# Recognizing a mixed nonpolar and charged surface on RelE

A surface made largely of loops, with methionine, phenylalanine and proline lying among lysines and arginines, poses a mixed chemical problem. A partner has to cover nonpolar groups while accommodating nearby charges and exposed backbone. Here that surface belongs to the addiction module toxin RelE from Pseudomonadota, and the partner is a helical minibinder of 89 residues. All structures and binding effects are computed, not measured, and may be mistaken.

Target sequence: MKVFWTRDAQQDRLDIWEYLASENPGAAAHMDILFSTTAARLRSFPMMGKPGRIPGTRELIPHESYRLVYQIEADVLWVLALVHTSRMWPPLGDDQRHQQ

Starting binder sequence: SLQDFIKRFEDILNNLTEENFEEQSNKVQIATLELLTYLDIVGTDDAKELVQKVAKLAEKFVAIGLDPDRYEKGRGILQEFIDVQKMYA

The predicted pose of the binder on its target:
């Protein structure tokens, strides 16, 4: 199974890094490693996430503060978003985030 | 340590109720992903074997979904998480 990050998910990852690094660069690094190792784990165990709030997606919570949203199409896993658990998901409106 | 992770899963099991099942399920995912990361760092053949068992249990736990018997099934699977780790402790 190949794992890809959409452009939106890559931007989420960068945004989280910048937010955390403004206070603690070590915390930003640890969180980013957690995201990358979680995505790598899904390569072997893609069904570890529960069915997501958006039909056809799955979700897991690698850290109490962040939800990882992904989708499986054939042998490809797309990470679609990293969302702070205190934020609304899906966002208001019926926007589909762009996949890469 | 593995003993710390065993304690975390024991605490989740001891606090599990029908009312808090969703909250405790999130804690299972967090603990699982942290445990798998720890085992990747350890990297021994035993750690690799435990990774496979833990990840399969995590898939089994998520597969419960909204089953009316999810509380009893969830307790059973949490006990399996604990037991499999103790085999390698």
């Amino acid at each position: 199974m190949k794992v890809f990050w959409t452009r939106d998910a890559q931007q989420d990852r960068l945004d989280i890094w910048e937010y955390l690094a403004s206070e603690n660069p070590g915390a930003a690094a640890h969180m980013d490693i957690l995201f990358s190792t979680t995505a790598a784990r899904l390569r072997s165990f893609p069904m570890m996430g529960k069915p997501g709030r958006i039909p056809g997606t799955r979700e897991l919570i690698p850290h109490e503060s962040y939800r990882l949203v992904y989708q499986i199409e054939a042998d490809v896993l797309w990470v679609l978003a990293l969302v702070h658990t205190s934020r609304m998901w899906p966002p208001l409106g019926d926007d589909q985030r762009h996949q890469q | 340590s593995l003993q710390d992770f065993i304690k975390r899963f024991e605490d989740i099991l001891n606090n599990l109720t029908e009312e808090n099942f969703e909250e405790q399920s999130n804690k299972v995912q967090i603990a699982t992903l942290e445990l798998l990361t720890y085992l990747d760092i350890v990297g021994t053949d035993d750690a690799k074997e435990l990774v496979q068992k833990v990840a399969k249990l995590a898939e089994k736990f998520v597969a419960i979904g909204l089953d009316p018997d999810r509380y009893e099934k969830g307790r059973g699977i949490l006990q399996e998480f604990i037991d499999v780790q103790k085999m390698y402790a």

At the start, binder helix 2 runs from RelE Lys50 past Ile61 to Arg41, while helix 3 lies along the target loop from Phe45 to Lys50. Each trial alters the best design so far and is compared with it.

## Helix 3 and the adjoining loop

Computed scoring of V62A against the target places it far above the starting design. Binder Val62, in helix 3, rests against RelE Met48, Gly49 and Lys50, and alanine keeps Met48 and Lys50. Elsewhere, binder Glu59 gains a hydrogen bond to the backbone of target Met47, binder Leu33 reaches target Leu60, and binder Gln52 eases away from target Phe45. The smaller side chain plausibly lets the helix settle closer to the target loop. V62A is carried forward.

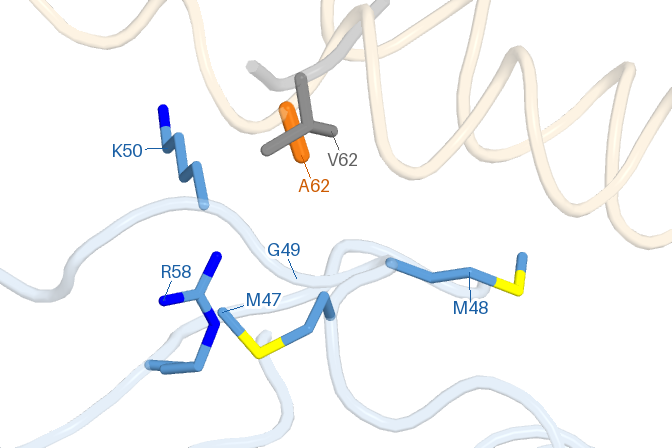
V62A beside RelE Met48, Gly49 and Lys50, with the old side chain in gray, the new one in orange and target residues in blue. Only one of the repeated predictions is pictured each time, with dashes for its possible hydrogen bonds; the text counts only contacts that most of the models share.

G65F appears beneficial to predicted binding. The glycine, in the loop after helix 3, has no steady contact, whereas phenylalanine lies against RelE Lys50 and Pro51, and binder Leu66 now meets Pro51 too. The gain may come from the added packing, from restraining a flexible glycine site, or from both. The best design so far becomes V62A/G65F.

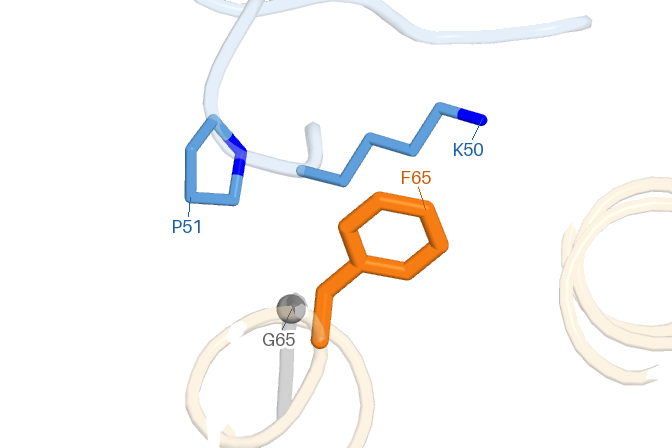
G65F with RelE Lys50 and Pro51.

The L66I form of the binder is predicted to grip the target about as tightly. Either isomer touches RelE Pro51 from this loop position. Binder Phe65 loses its contact with that proline while binder Ala62 gains one with target Lys50, suggesting a minor redistribution of packing. Leu66 stays.

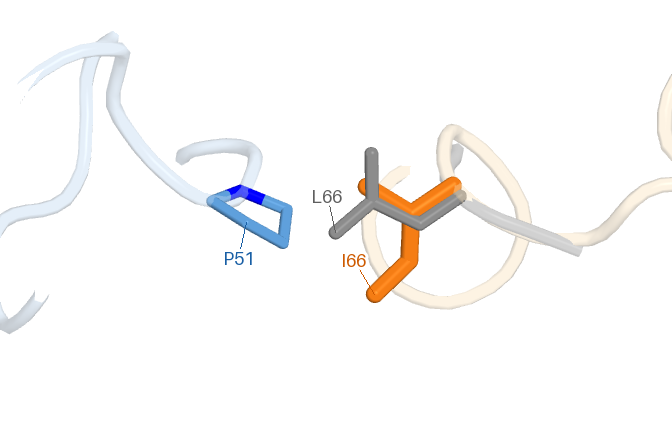
L66I next to RelE Pro51.

## Along helix 2

Scoring of the modelled L33I variant places it about level with the best design so far. Binder Leu33 touches RelE Arg41, Leu60 and Pro62, while isoleucine, which branches nearer the backbone, keeps only Pro62. A nonpolar side chain against that proline may be sufficient here. The change is not kept.

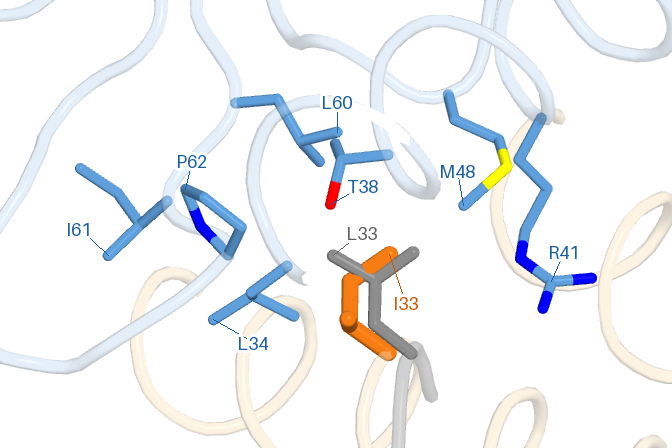
L33I among RelE residues including Arg41, Leu60 and Pro62.

Q29L appears strongly detrimental to computed binding. Binder Gln29 hydrogen-bonds to the backbone of RelE Met48 and Ile61 and lies against Leu60, linking separate stretches of the target chain. Leucine has no amide and touches target Lys50 instead. Contacts of binder Ile30 with target His63 and of binder Leu33 with target Arg41 also lapse. The likely cost is covering polar backbone groups without offering them a partner, and Gln29 stays.

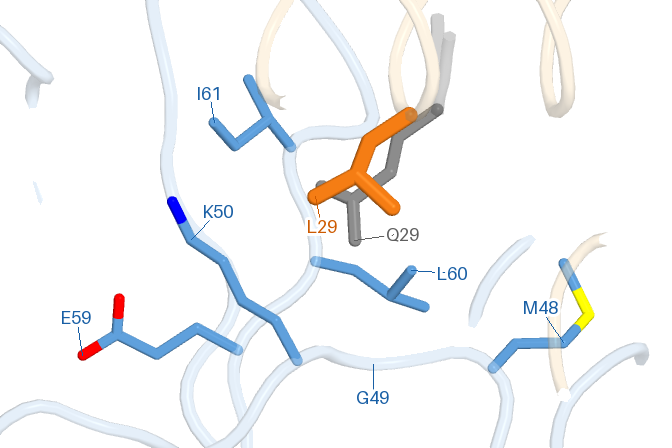
Q29L with RelE Met48, Lys50, Leu60 and Ile61.

The D40V form is expected to grip the target far less tightly. Binder Asp40 forms a salt bridge with RelE Arg41, which a neutral valine cannot do. The variant cannot be placed reliably on the target, so its contacts are unknown, but loss of the charge pair is a reasonable explanation. Asp40 is retained.

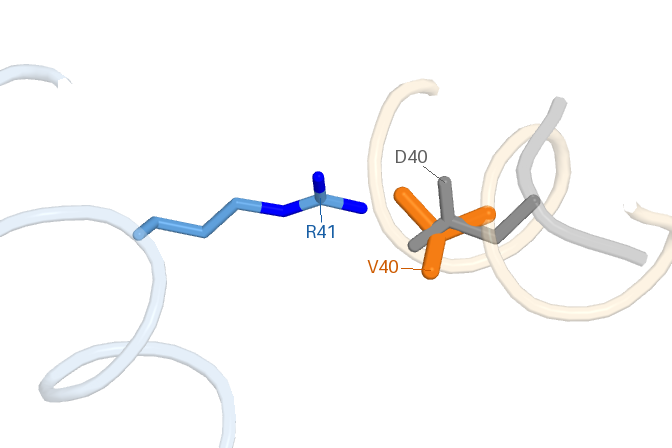
D40V near RelE Arg41, with the variant laid onto the earlier design's pose.

Computed scoring of L36Y places it below the best design so far. Binder Leu36 lies against RelE Arg41 and shares a backbone hydrogen bond with it. Tyrosine keeps the packing and reaches target Met48, but the hydrogen bond disappears. On helix 3, binder Lys56 loses target Phe45 and binder Ala58 loses target Met48, although binder Gln52 regains Phe45. The bulky ring seems to make its new contact at the expense of the neighboring helix, and Leu36 stays.

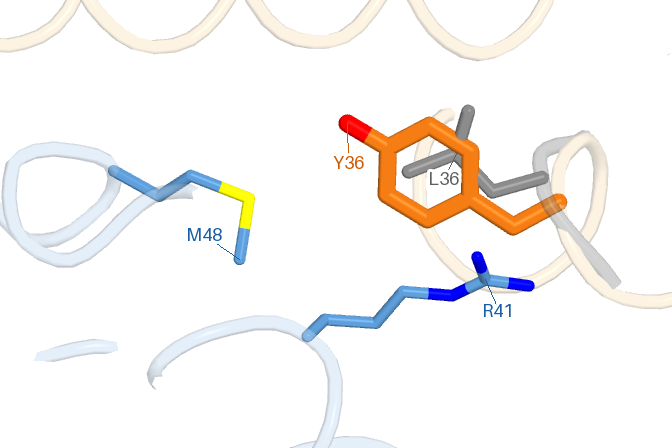
L36Y with RelE Arg41 and Met48.

E22D appears inconsequential for predicted binding. Binder Glu22 forms salt bridges with RelE Lys50 and Arg53, whereas the shorter aspartate only grazes Lys50. Binder Leu33 also loses target Arg41. These ion pairs may do little more than repay the cost of shedding water, or a nearby negative charge may suffice. Glu22 remains.

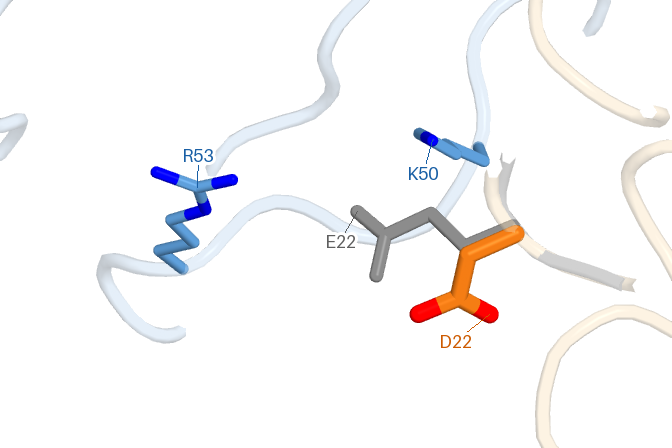
E22D with RelE Lys50 and Arg53.

The D40Y form is predicted to hold the target far more weakly. Tyrosine offers a hydroxyl and an aromatic face but no negative charge for RelE Arg41, and no dependable bound arrangement emerges. Since a small aliphatic residue and a large aromatic one fare alike, the missing carboxylate is the likeliest common cause. The change is dropped.

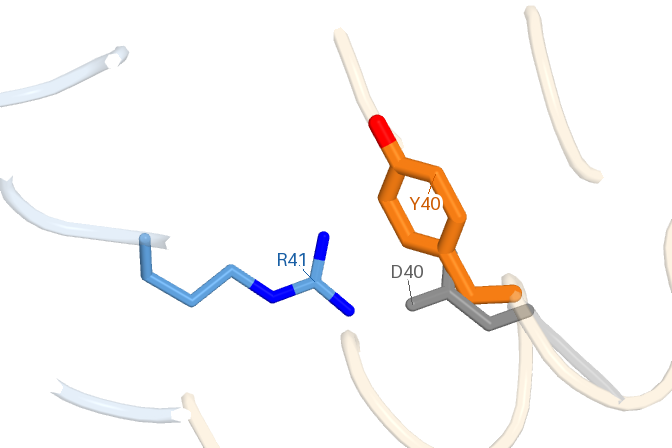
D40Y near RelE Arg41, superimposed on the earlier design's pose.

## Facing the target's loops

Computed scoring of E59A places it far below the best design so far. Binder Glu59, in helix 3, stretches across RelE Phe45, Met47 and Met48 and hydrogen-bonds to the Met47 backbone. Alanine lacks both the reach and the polar tip, and the variant's position on the target is uncertain. This trial cannot separate the value of the packing from that of the hydrogen bond. Glu59 stays.

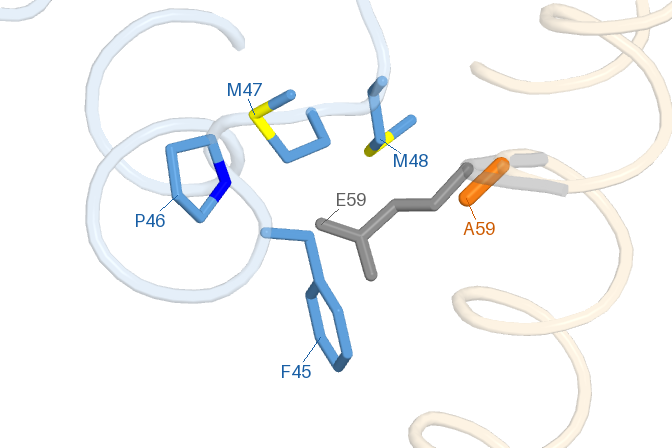
E59A with RelE Phe45, Met47 and Met48, laid onto the earlier design's pose.

I30Q appears highly detrimental to modelled binding. Binder Ile30, in helix 2, nestles against RelE Ile61, His63 and Glu64, while the glutamine variant yields no trustworthy complex. A flexible, polar amide is presumably a poor substitute for compact hydrocarbon on this patch. Ile30 is retained.

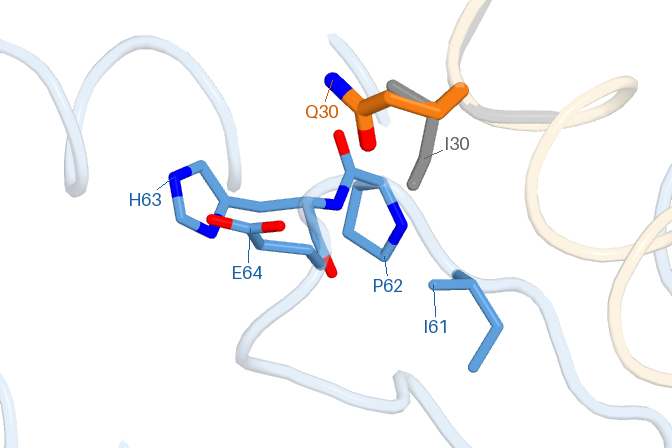
I30Q with RelE Ile61, His63 and Glu64, overlaid on the earlier design's pose.

## Helix 4

The D83E form is expected to grip the target about as tightly as before. Neither acid makes a lasting contact with RelE from this position, and the charge is conserved, so the extra methylene probably has little to act on. Asp83 stays.

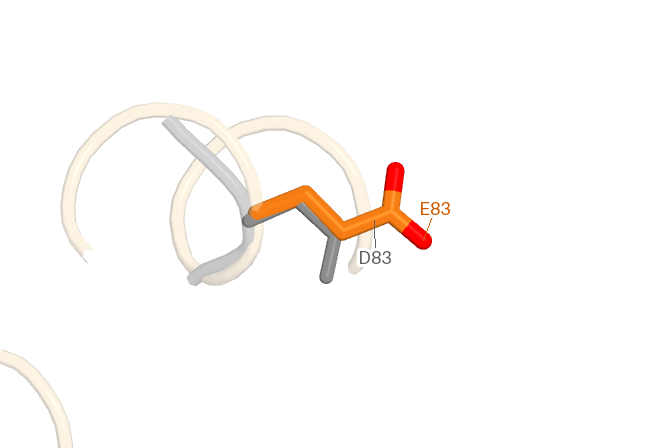
D83E, with no RelE residue close enough to be drawn.

## Opposite the target's Phe45 to Pro51 loop

Scoring of the modelled F65D variant places it about level with the best design so far. In the binder loop, aspartate keeps contact with RelE Lys50 but gives up Pro51. Meanwhile binder Leu33 gains target Met48 and binder Ala62 gains target Lys50. The earlier advantage over glycine therefore seems not to require an aromatic ring, and an acid near lysine may serve equally well. Phe65 remains.

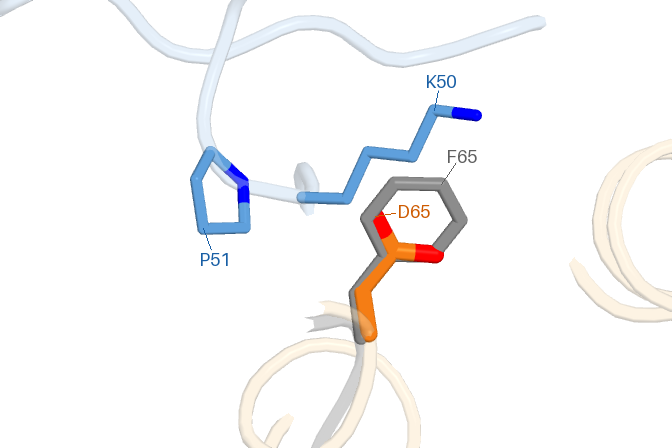
F65D with RelE Lys50 and Pro51.

A62M appears detrimental to predicted binding. In the best design so far, binder Ala62 only brushes RelE Met47 through Pro51 and Arg58. With methionine the binder is modelled in a different pose, where residue 62 makes a backbone hydrogen bond with target Gln10 and lies against target Arg13, Leu14, Trp17 and Asp32. The move suggests that the long side chain fits poorly at the original site. Ala62 stays.

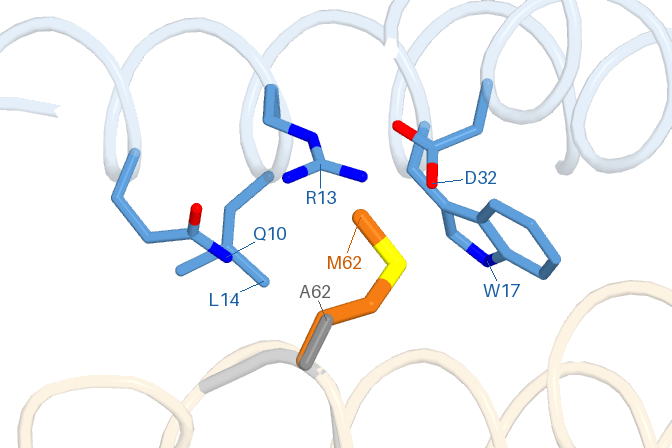
A62M with RelE Gln10, Arg13, Leu14, Trp17 and Asp32, with the old binder laid onto the new pose.

The A62Y form is predicted to grip the target far less tightly. Tyrosine presses against RelE Gly49 and Lys50, which alanine merely skims. Binder Gln29 gains a hydrogen bond to the backbone of target Glu59, while binder Leu33 loses target Arg41. Valine, methionine and tyrosine all rank below alanine, which suggests that bulk here hinders the seating of helix 3 even when it adds contacts. The change is not kept.

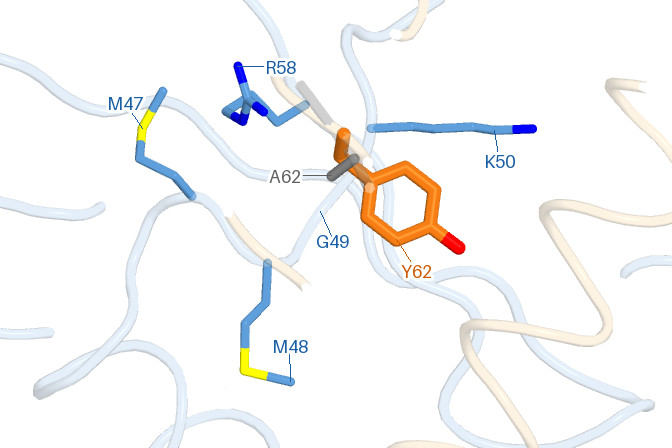
A62Y with RelE Met48, Gly49 and Lys50.

Computed scoring of Q52H places it roughly level with the best design so far. Glutamine and histidine alike make only glancing contact with RelE Phe45 from helix 3, consistent with a peripheral position. Gln52 stays.

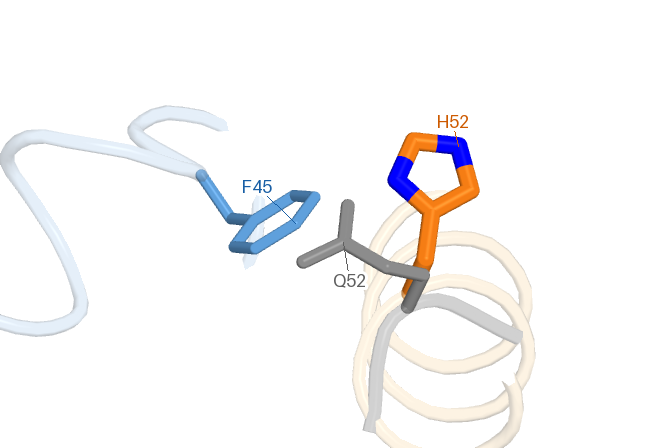
Q52H beside RelE Phase45.

## The interface as a whole

The best design of the series is V62A/G65F, which has a confidently predicted interface and ranks far above the start in computed binding.

Its sequence: SLQDFIKRFEDILNNLTEENFEEQSNKVQIATLELLTYLDIVGTDDAKELVQKVAKLAEKFAAIFLDPDRYEKGRGILQEFIDVQKMYA

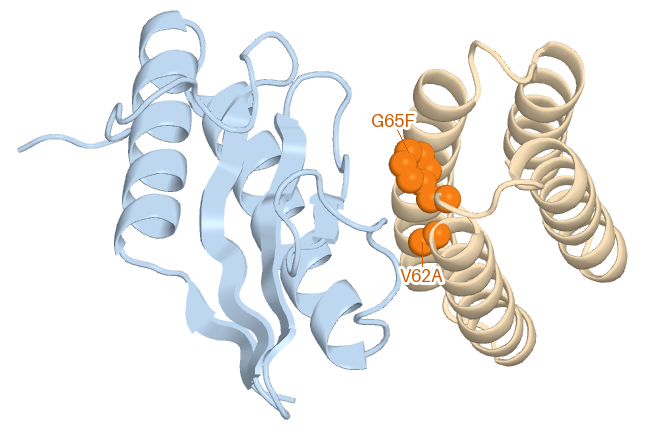
The final complex, with RelE in pale blue, the binder in pale orange and the V62A/G65F side chains as orange spheres.

The predictions favor a binder with well-placed polar groups: Gln29 for the backbone of target Met48 and Ile61, Asp40 for target Arg41, and Glu59 for the target loop around Met47. They also favor aliphatic packing along helix 2, with isoleucine at binder position 30, leucine or isoleucine at 33, and leucine at 36. Position 62 does best with a small alanine, and position 65 with a side chain that reaches target Lys50, whether phenylalanine or aspartate. Binder positions 22, 52, 66 and 83 tolerate the modest changes tried.

The changes to avoid, according to the same predictions, are removing the amide at binder position 29 or the acids at 40 and 59, putting a polar amide at 30, and adding bulk at 36 or 62.